Researcher: The target is a bacterial VOC domain-containing protein. Its sequence is: MTPHLRIARPVTNLAQSKEMYCLGLGLKELGEFSEHDGFSGVMLGLEDASWHLEFTVCHRHPVEPAATADDLLVLYYPDKNQWQKTCQQMLDAGFLTINSFNPYWDVAGRTFIDNDGYRIVLQNRAWPPA

The starting antibody Fv is: VH: EVQLVQSGAEVKKPGSSVKVSCKASGGTSSPYRVSWVRQAPGQGLEWMGVINTFIGVANYAQKFQGRVTITADESTSTAYMELSSLRSEDTAVYYCARRELTIPGYDSWGQGTLVTVSS VL: NFMLTQPHSVSESPGKTVTISCTRSSGDDELVNVQWYQQRPGSAPTTVIYEDDKRPSGVPDRFSGSIDSSSNSASLTISGLKTEDEADYYCQSYDLDAKEEVFGGGTKLTVL

Predicted complex (target, then binder):
């Protein structure tokens, strides 16, 4: 059995992060919770994927997002047309393109930053490599 | 409804710097970016750069890299554009423009700031 | 790095239809995600079309946008022309390689 991956991240605004990632990456809301032991959150993903994202807010002690410049979420898009379209969707959703900290990611990819400083790379390559 | 109010016109000498402010009022809870676009007399629009005002990360047009600095002060809802080493060809109206999350085009523009560079 | 080419000027009579073109110069990539801005004399620009063919709230449906992939160009079409439509019009797209917004040179629309 292959495990299912959750990537959990604190954010400053749940509704804002949900909107950005749904519009940019085409994710869907898989679930949400409000004020459960002082936390609220939303889960975003795709029906057939073995992974999803969770964004949370701690109401009593808000957590400042603190990802480094080299903390990445990388998604591989082998089809150039799909990759190009998704890059435009990221821009339309409010992500900003930036130069990658590791210049490797600028060769076949583009790095995007959200409103909390989290970085997403859309890589125009297949995984695994041919 | 968001309104963007820019600082007043400036006259500068070649080799100096100018810093233009852009203050947002109303509707400030939405996520947004602020871009700077200039227009030389009788010319078209030219993009200079953008800042995400929440995290302070900026990206600049290559033409202005090294001369332009775009910053934001969240506490005053004000973005700034500073252009250094001014030349006569930098004479232009400088606009700030805002872009909301749900409308990819610019949804608010400042009134413009005329910067004249002359000796 | 690519350029967006627009005609310098166009003119047409009130009540008629005008189309303003915007052509991407070189490169392998398609022209996509085009915005259109209107700028009246002495005023800041305003958005009339975003994401190729969508209108912001308050923009009349006589403004429409389209993309032609075969010619790598975009078009702004204004039907039922009014004298208030007299303005400069700019197309805009994004250059992913340069990480920059690119504006067309602008088109002066005269309504006679």
């Amino acid at each position: 059995m292959t495990p299912h991956l959750r990537i959990a991240r604190p954010v400053t605004n749940l509704a804002q992060s949900k909107e950005m990632y749904c519009l940019g990456l085409g994710l869907k809301e898989l679930g949400e919770f409000s004020e459960h032991d002082g936390f609220s959150g939303v889960m975003l993903g795709l029906e057939d994927a073995s992974w999803h994202l969770e964004f949370t807010v701690c109401h009593r002690h808000p957590v400042e997002p603190a990802a480094t410049a080299d903390d990445l979420l990388v998604l591989y898009y082998p089809d150039k047309n799909q990759w190009q379209k998704t890059c435009q969707q990221m821009l339309d959703a409010g992500f900003l393109t930036i130069n990658s900290f590791n210049p490797y990611w600028d060769v076949a990819g583009r790095t995007f930053i959200d409103n909390d400083g989290y970085r997403i790379v859309l890589q125009n390559r297949a995984w695994p490599p041919a | 409804e968001v309104q963007l109010v820019q600082s007043g016109a400036e006259v500068k000498k070649p080799g100096s710097s100018v810093k233009v402010s852009c203050k947002a009022s109303g509707g400030t809870s939405s996520p947004y970016r602020v871009s700077w676009v200039r227009q030389a007399p009788g010319q078209g629009l030219e993009w200079m750069g953008v800042i995400n005002t929440f995290i302070g990360v900026a990206n600049y047009a290559q033409k202005f890299q090294g001369r332009v600095t775009i910053t934001a002060d969240e506490s005053t809802s004000t973005a700034y554009m500073e252009l250094s080493s001014l030349r006569s060809e930098d004479t232009a109206v400088y606009y700030c423009a805002r872009r909301e999350l749900t409308i990819p085009g610019y949804d608010s523009w400042g009134q413009g700031t005329l910067v004249t560079v002359s000796s | 790095n690519f350029m967006l080419t627009q005609p310098h000027s166009v003119s047409e009579s009130p009540g008629k239809t005008v189309t303003i073109s915007c052509t991407r110069s070189s490169g392998d990539d398609e022209l996509v995600n085009v915005q259109w801005y209107q700028q009246r004399p002495g005023s800041a620009p305003t958005t009339v079309i975003y994401e190729d063919d969508k209108r912001p709230s308050g923009v009349p449906d006589r403004f429409s946008g389209s993309i032609d992939s075969s010619s790598n160009s975009a078009s702004l079409t204004i039907s039922g022309l009014k004298t208030e439509d007299e303005a400069d019009y700019y197309c805009q797209s994004y250059d992913l390689d340069a990480k920059e917004e690119v504006f067309g040179g602008g088109t002066k629309l005269t309504v006679l």

Where does it sit?

Modeller: On the helix carrying Q88, L91 and D92, the loop after it, and neighbouring patches around M20, R110 and N115. Target residues have no prefix, while H: and L: mark the antibody's heavy and light chains, each numbered sequentially. All structures and outcomes here are computed, with no experimental measurement behind them.

Researcher: What does the first step, L:N33H/L:K99S, do?

Modeller: L:N33 hydrogen-bonds to Q88 and D92. L:K99 lies against T97 and I98 and bonds to N99, near the like-charged R110. The variant ranks about level with the start, which stays. Histidine keeps the D92 bond but only touches Q88, and serine grazes T97. Reduced repulsion may offset the lost contacts.

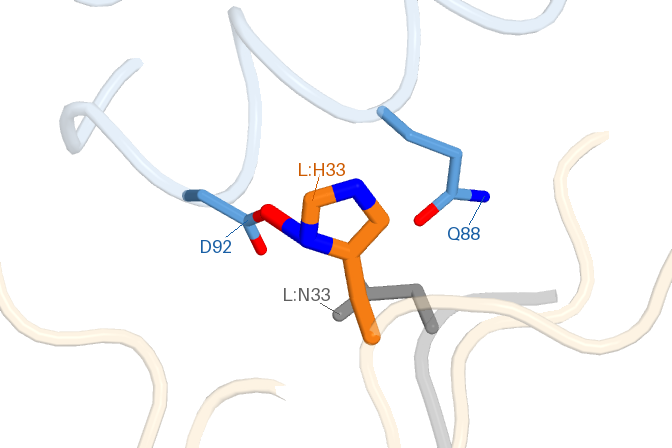
L:N33H beside Q88 and D92, with the old side chain gray, the new one orange and target residues blue. In every panel, a dashed line is a polar contact in that particular model; some don't hold up in repeat predictions, and the text doesn't count them.

Researcher: And L:N33T alone?

Modeller: This replaces the same CDR-L1 asparagine at Q88 and D92. It is predicted to bind far better and becomes the best design so far. Threonine keeps the hydrogen bonds and adds packing against D92. In CDR-H3, H:R99 now bonds to the backbone of L91 and D92, and H:L101 pairs backbone to backbone with G94, while H:R33 loses its L91 bond. The compact, branched side chain may help the target helix settle against both chains.

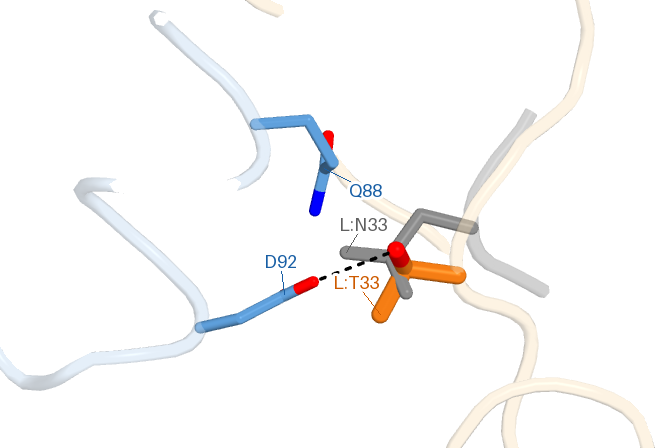
L:N33T with Q88 and D92.

Researcher: What about H:L101E?

Modeller: That leucine rests against Q16, M20, G94 and N115. The mutation is a large predicted loss and is dropped. Glutamate hydrogen-bonds to Q16 and N115, but the G94 backbone bond disappears. Burying a charge beside M20 probably costs more than the new bonds return.

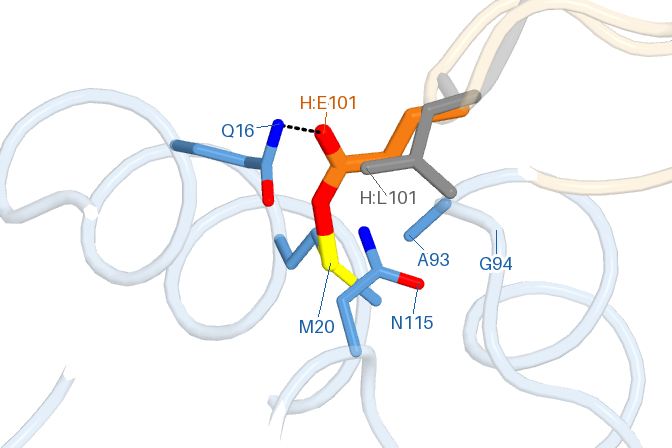
H:L101E among Q16, M20, G94 and N115.

Researcher: How does L:D29N fare?

Modeller: The CDR-L1 aspartate only brushes K80 and Q84. The ranking is essentially unchanged, so aspartate stays. Asparagine gains a hydrogen bond to Q84, probably worth little at an edge where water competes.

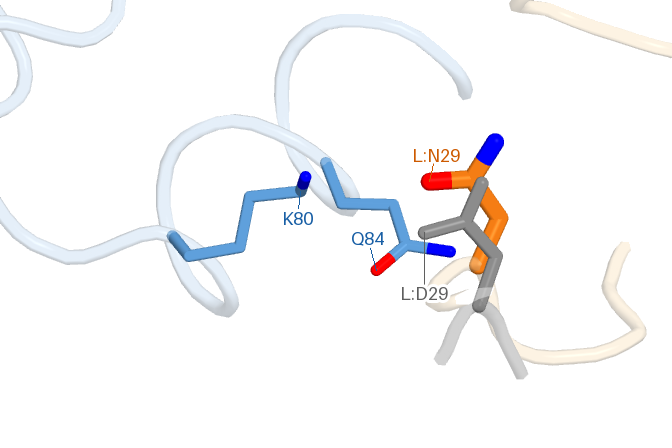
L:D29N near K80 and Q84.

Researcher: And H:L101P/L:K99G?

Modeller: H:L101 has its M20 contact and G94 bond, while L:K99 now bonds to N99, touches R110 and forms a salt bridge with D106. The pair scores far below the best design so far and is discarded. The pose shifts, with proline meeting L23 and glycine hardly reaching the target. Proline's rigid backbone lacks an amide hydrogen and may disrupt the G94 pairing, though glycine could also contribute.

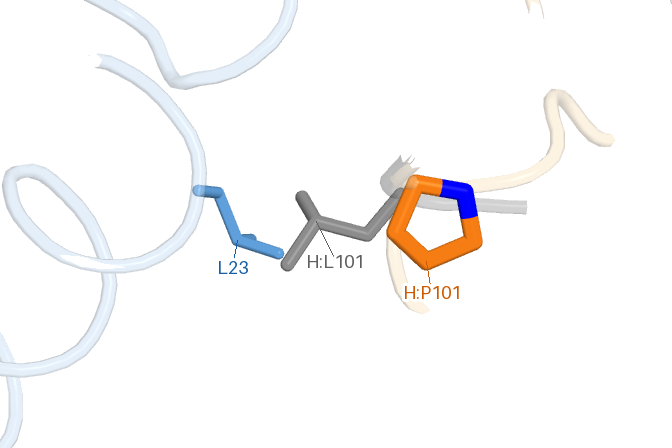
H:L101P near L23, with the old binder laid onto the new pose.

Researcher: What happens with H:N59T/L:L96M?

Modeller: H:N59 in CDR-H2 skims T97. L:L96 in CDR-L3 nestles against W83, C87 and R110, its backbone bonding to R110. The result is roughly a tie, and neither is kept. Threonine remains marginal, and methionine lies against C87 and L91 without the R110 bond. One hydrophobic contact may substitute for another.

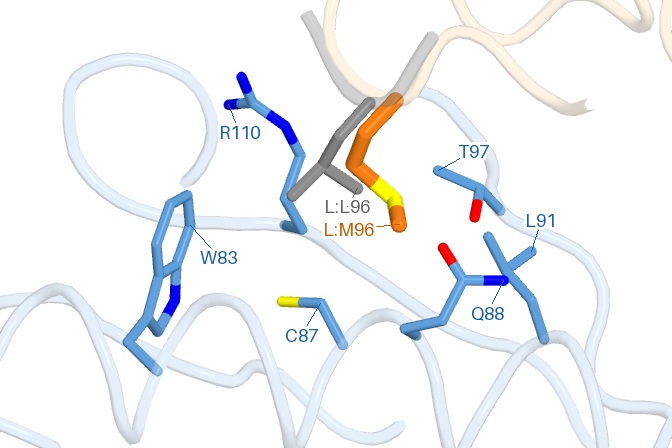
L:L96M among W83, C87, L91 and R110.

Researcher: What about H:N52L/L:V32A?

Modeller: H:N52 in CDR-H2 hydrogen-bonds to N115, and L:V32 in CDR-L1 touches Q88. The pair ranks better, and both are carried forward. Leucine only skirts L96 and I113 through N115, alanine still touches Q88, and L:K99 loses its D106 salt bridge. These contacts don't explain the gain, and neither mutation can be credited alone.

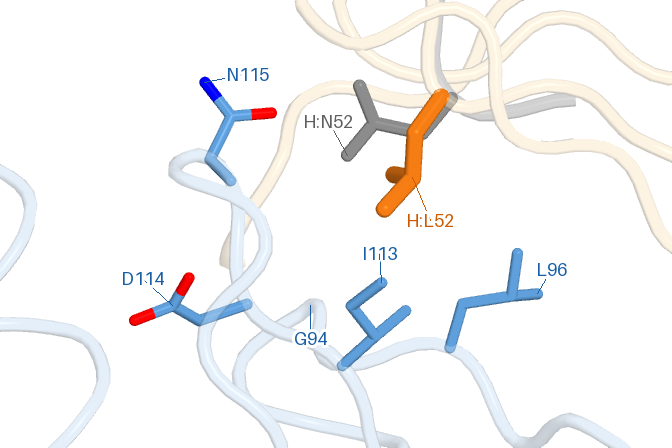
H:N52L near L96, I113, D114 and N115.

Researcher: And H:R33L?

Modeller: This CDR-H1 arginine now makes only glancing contact with L91 and G94 through L96. Leucine brings a predicted gain and joins the best design so far. It scarcely reaches G94, but H:I55 gains contact with G117 and H:T102 with M20. Removing a bulky, poorly partnered charge may let the neighbouring loops fit more closely.

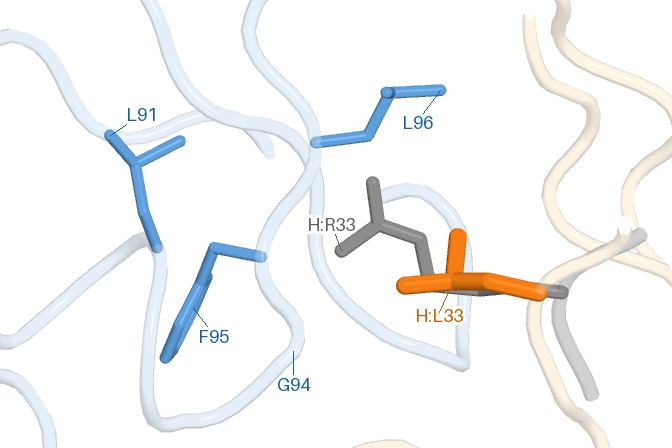
H:R33L near L91, G94, F95 and L96.

Researcher: What does H:P104R do?

Modeller: The CDR-H3 proline leans on D92. The variant is predicted to bind far worse, so proline stays. Arginine touches L91 and forms a salt bridge with D92, but H:R99 loses its bonds to their backbone. The new charge pair apparently cannot make up for those bonds, or perhaps for proline's stiffness.

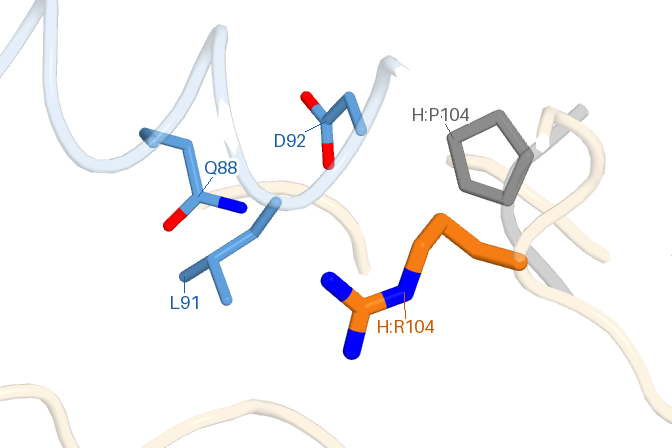
H:P104R with Q88, L91 and D92.

Researcher: And H:N59K/H:R99Y?

Modeller: H:N59 now touches target L96, and H:R99 holds the backbone of L91 and D92. This pair ranks far worse and is set aside. No reliable pose emerges, so new contacts cannot be described. Tyrosine probably cannot reproduce arginine's grip on backbone carbonyls, but the lysine may share the blame.

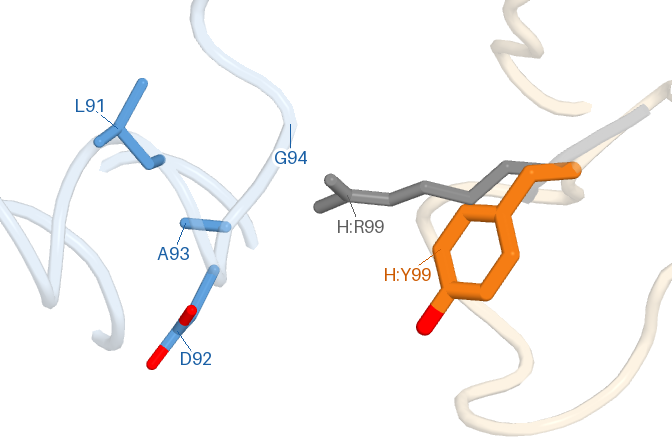
H:R99Y near L91, D92, A93 and G94, with the variant laid onto the earlier design's pose.

Researcher: How about L:A32L?

Modeller: The alanine sits against Q88. Leucine scores about the same and is not adopted. It reaches Q84 as well as Q88, which suggests there is room here but little reward for filling it.

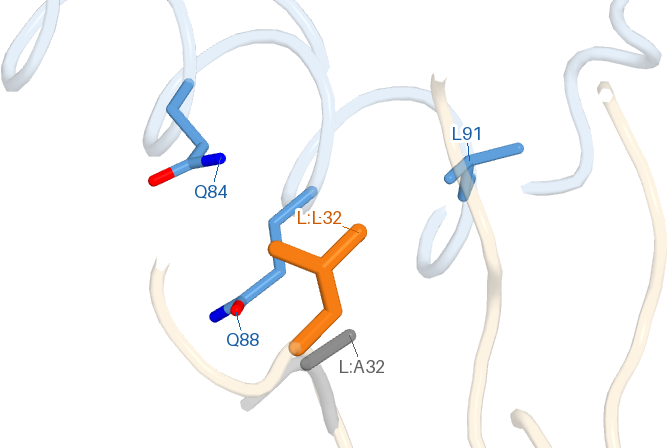
L:A32L beside Q84, Q88 and L91.

Researcher: What follows from H:N59I/L:L96E?

Modeller: H:N59 contacts target L96, while the antibody's L:L96 covers W83, C87 and R110. The variant is far inferior by the score and is dropped. In a shifted pose, isoleucine meets I98, and glutamate forms a salt bridge with R110 but leaves W83 and C87. Since methionine is tolerated, losing hydrophobic cover is a plausible cause, though the mutations are not separated.

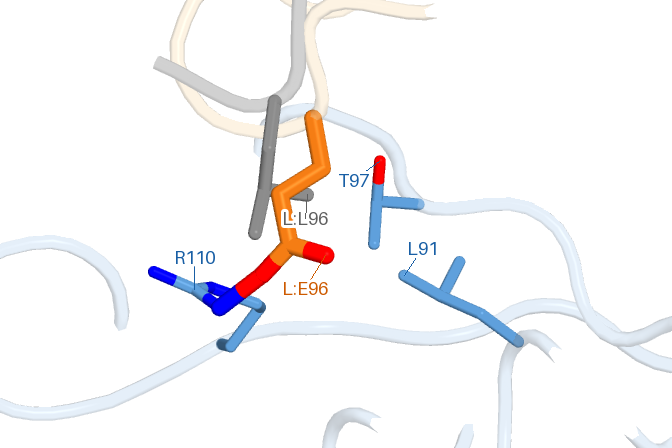
L:L96E with L91, T97 and R110, with the old binder laid onto the new pose.

Researcher: And L:D29E?

Modeller: In the best design so far, this aspartate hydrogen-bonds to Q84. Predicted binding hardly moves, and aspartate remains. Glutamate loses the bond and only grazes Q84. As with asparagine, that bond seems to matter little.

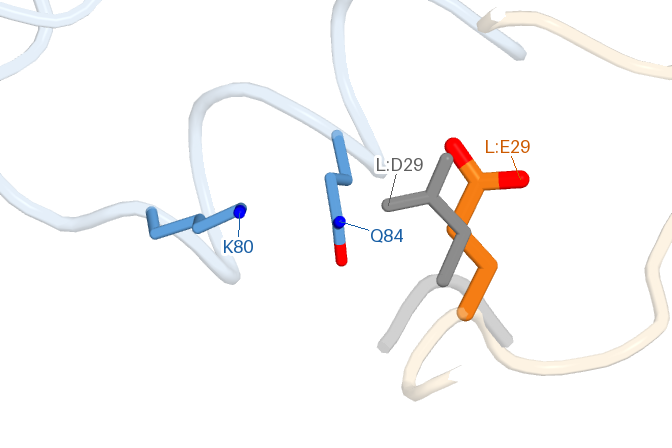
L:D29E near K80 and Q84.

Researcher: What about H:T102R?

Modeller: The CDR-H3 threonine bonds to E19 and fits against M20, L23 and A93. Arginine gives a large predicted loss and is not kept. It forms a salt bridge with E19 but leaves M20, while the H:R99 backbone bonds and the H:P104 contact with D92 vanish. The longer side chain probably pushes the loop out of place.

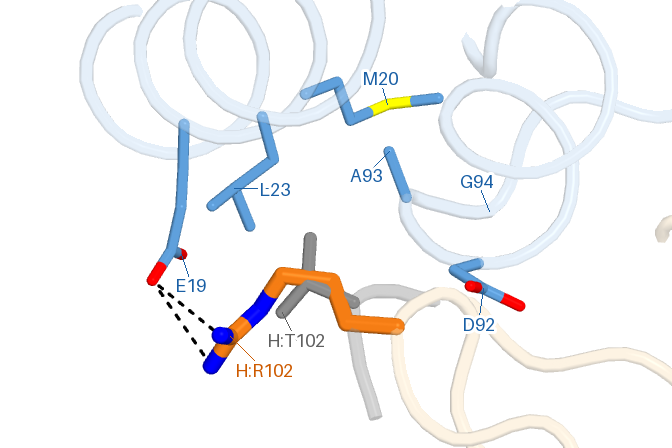
H:T102R among E19, M20, L23 and A93.

Researcher: And H:I55H?

Modeller: This CDR-H2 isoleucine lies across I113, D116 and G117. Histidine ranks worse, so isoleucine stays. The ring bonds to the backbone of N115 and still meets D116 and G117, but loses I113. Hydrophobic fit seems more useful here than an added polar bond.

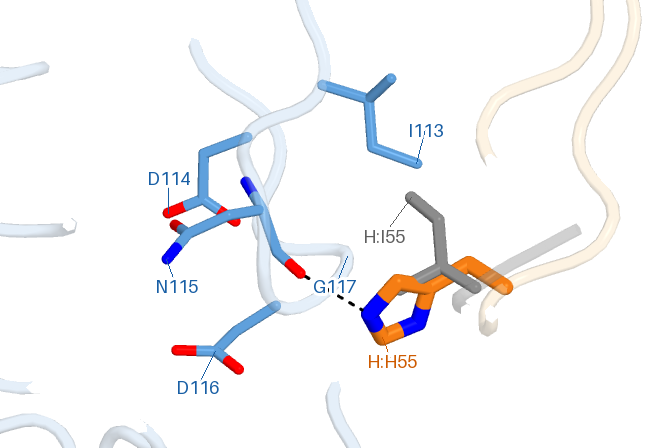
H:I55H with I113, N115, D116 and G117.

Researcher: Which design is best overall?

Modeller: The one carrying H:R33L/H:N52L/L:V32A/L:N33T. It is predicted to bind far better than the start, with a confidently modelled interface. Its sequence is: VH: EVQLVQSGAEVKKPGSSVKVSCKASGGTSSPYLVSWVRQAPGQGLEWMGVILTFIGVANYAQKFQGRVTITADESTSTAYMELSSLRSEDTAVYYCARRELTIPGYDSWGQGTLVTVSS VL: NFMLTQPHSVSESPGKTVTISCTRSSGDDELATVQWYQQRPGSAPTTVIYEDDKRPSGVPDRFSGSIDSSSNSASLTISGLKTEDEADYYCQSYDLDAKEEVFGGGTKLTVL

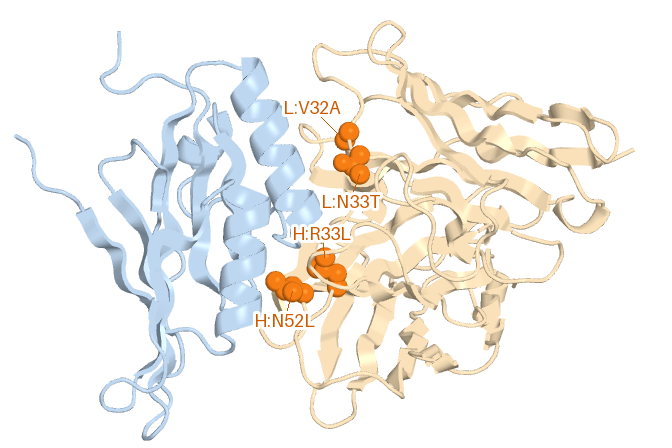
The whole final complex, with the target pale blue, the binder pale orange and side chains that differ from the start as orange spheres.

Researcher: What does this target want from a binder?

Modeller: The predictions favor a close hold on the helix from Q88 to D92, with a small hydrogen-bonding threonine at L:33, arginine at H:99 reaching the backbone, and proline at H:104. Beside M20, they favor leucine at H:101, its backbone paired with G94, and a compact threonine at H:102 bonded to E19.

Hydrophobic side chains appear to suit H:55 against I113 and L:96 against W83 and C87. Leucine is preferred to arginine at H:33, and H:L52 with L:A32 is favored as a pair. L:Y94 bonds to T97 and L:D97 pairs with R110, though neither is varied. L:29 and L:32 tolerate the substitutions tried.

The predictions argue against placing a charge in the snug CDR-H3 sites, trading hydrophobic fit for a polar contact, or gaining a salt bridge at the expense of the backbone bonds to L91 and D92.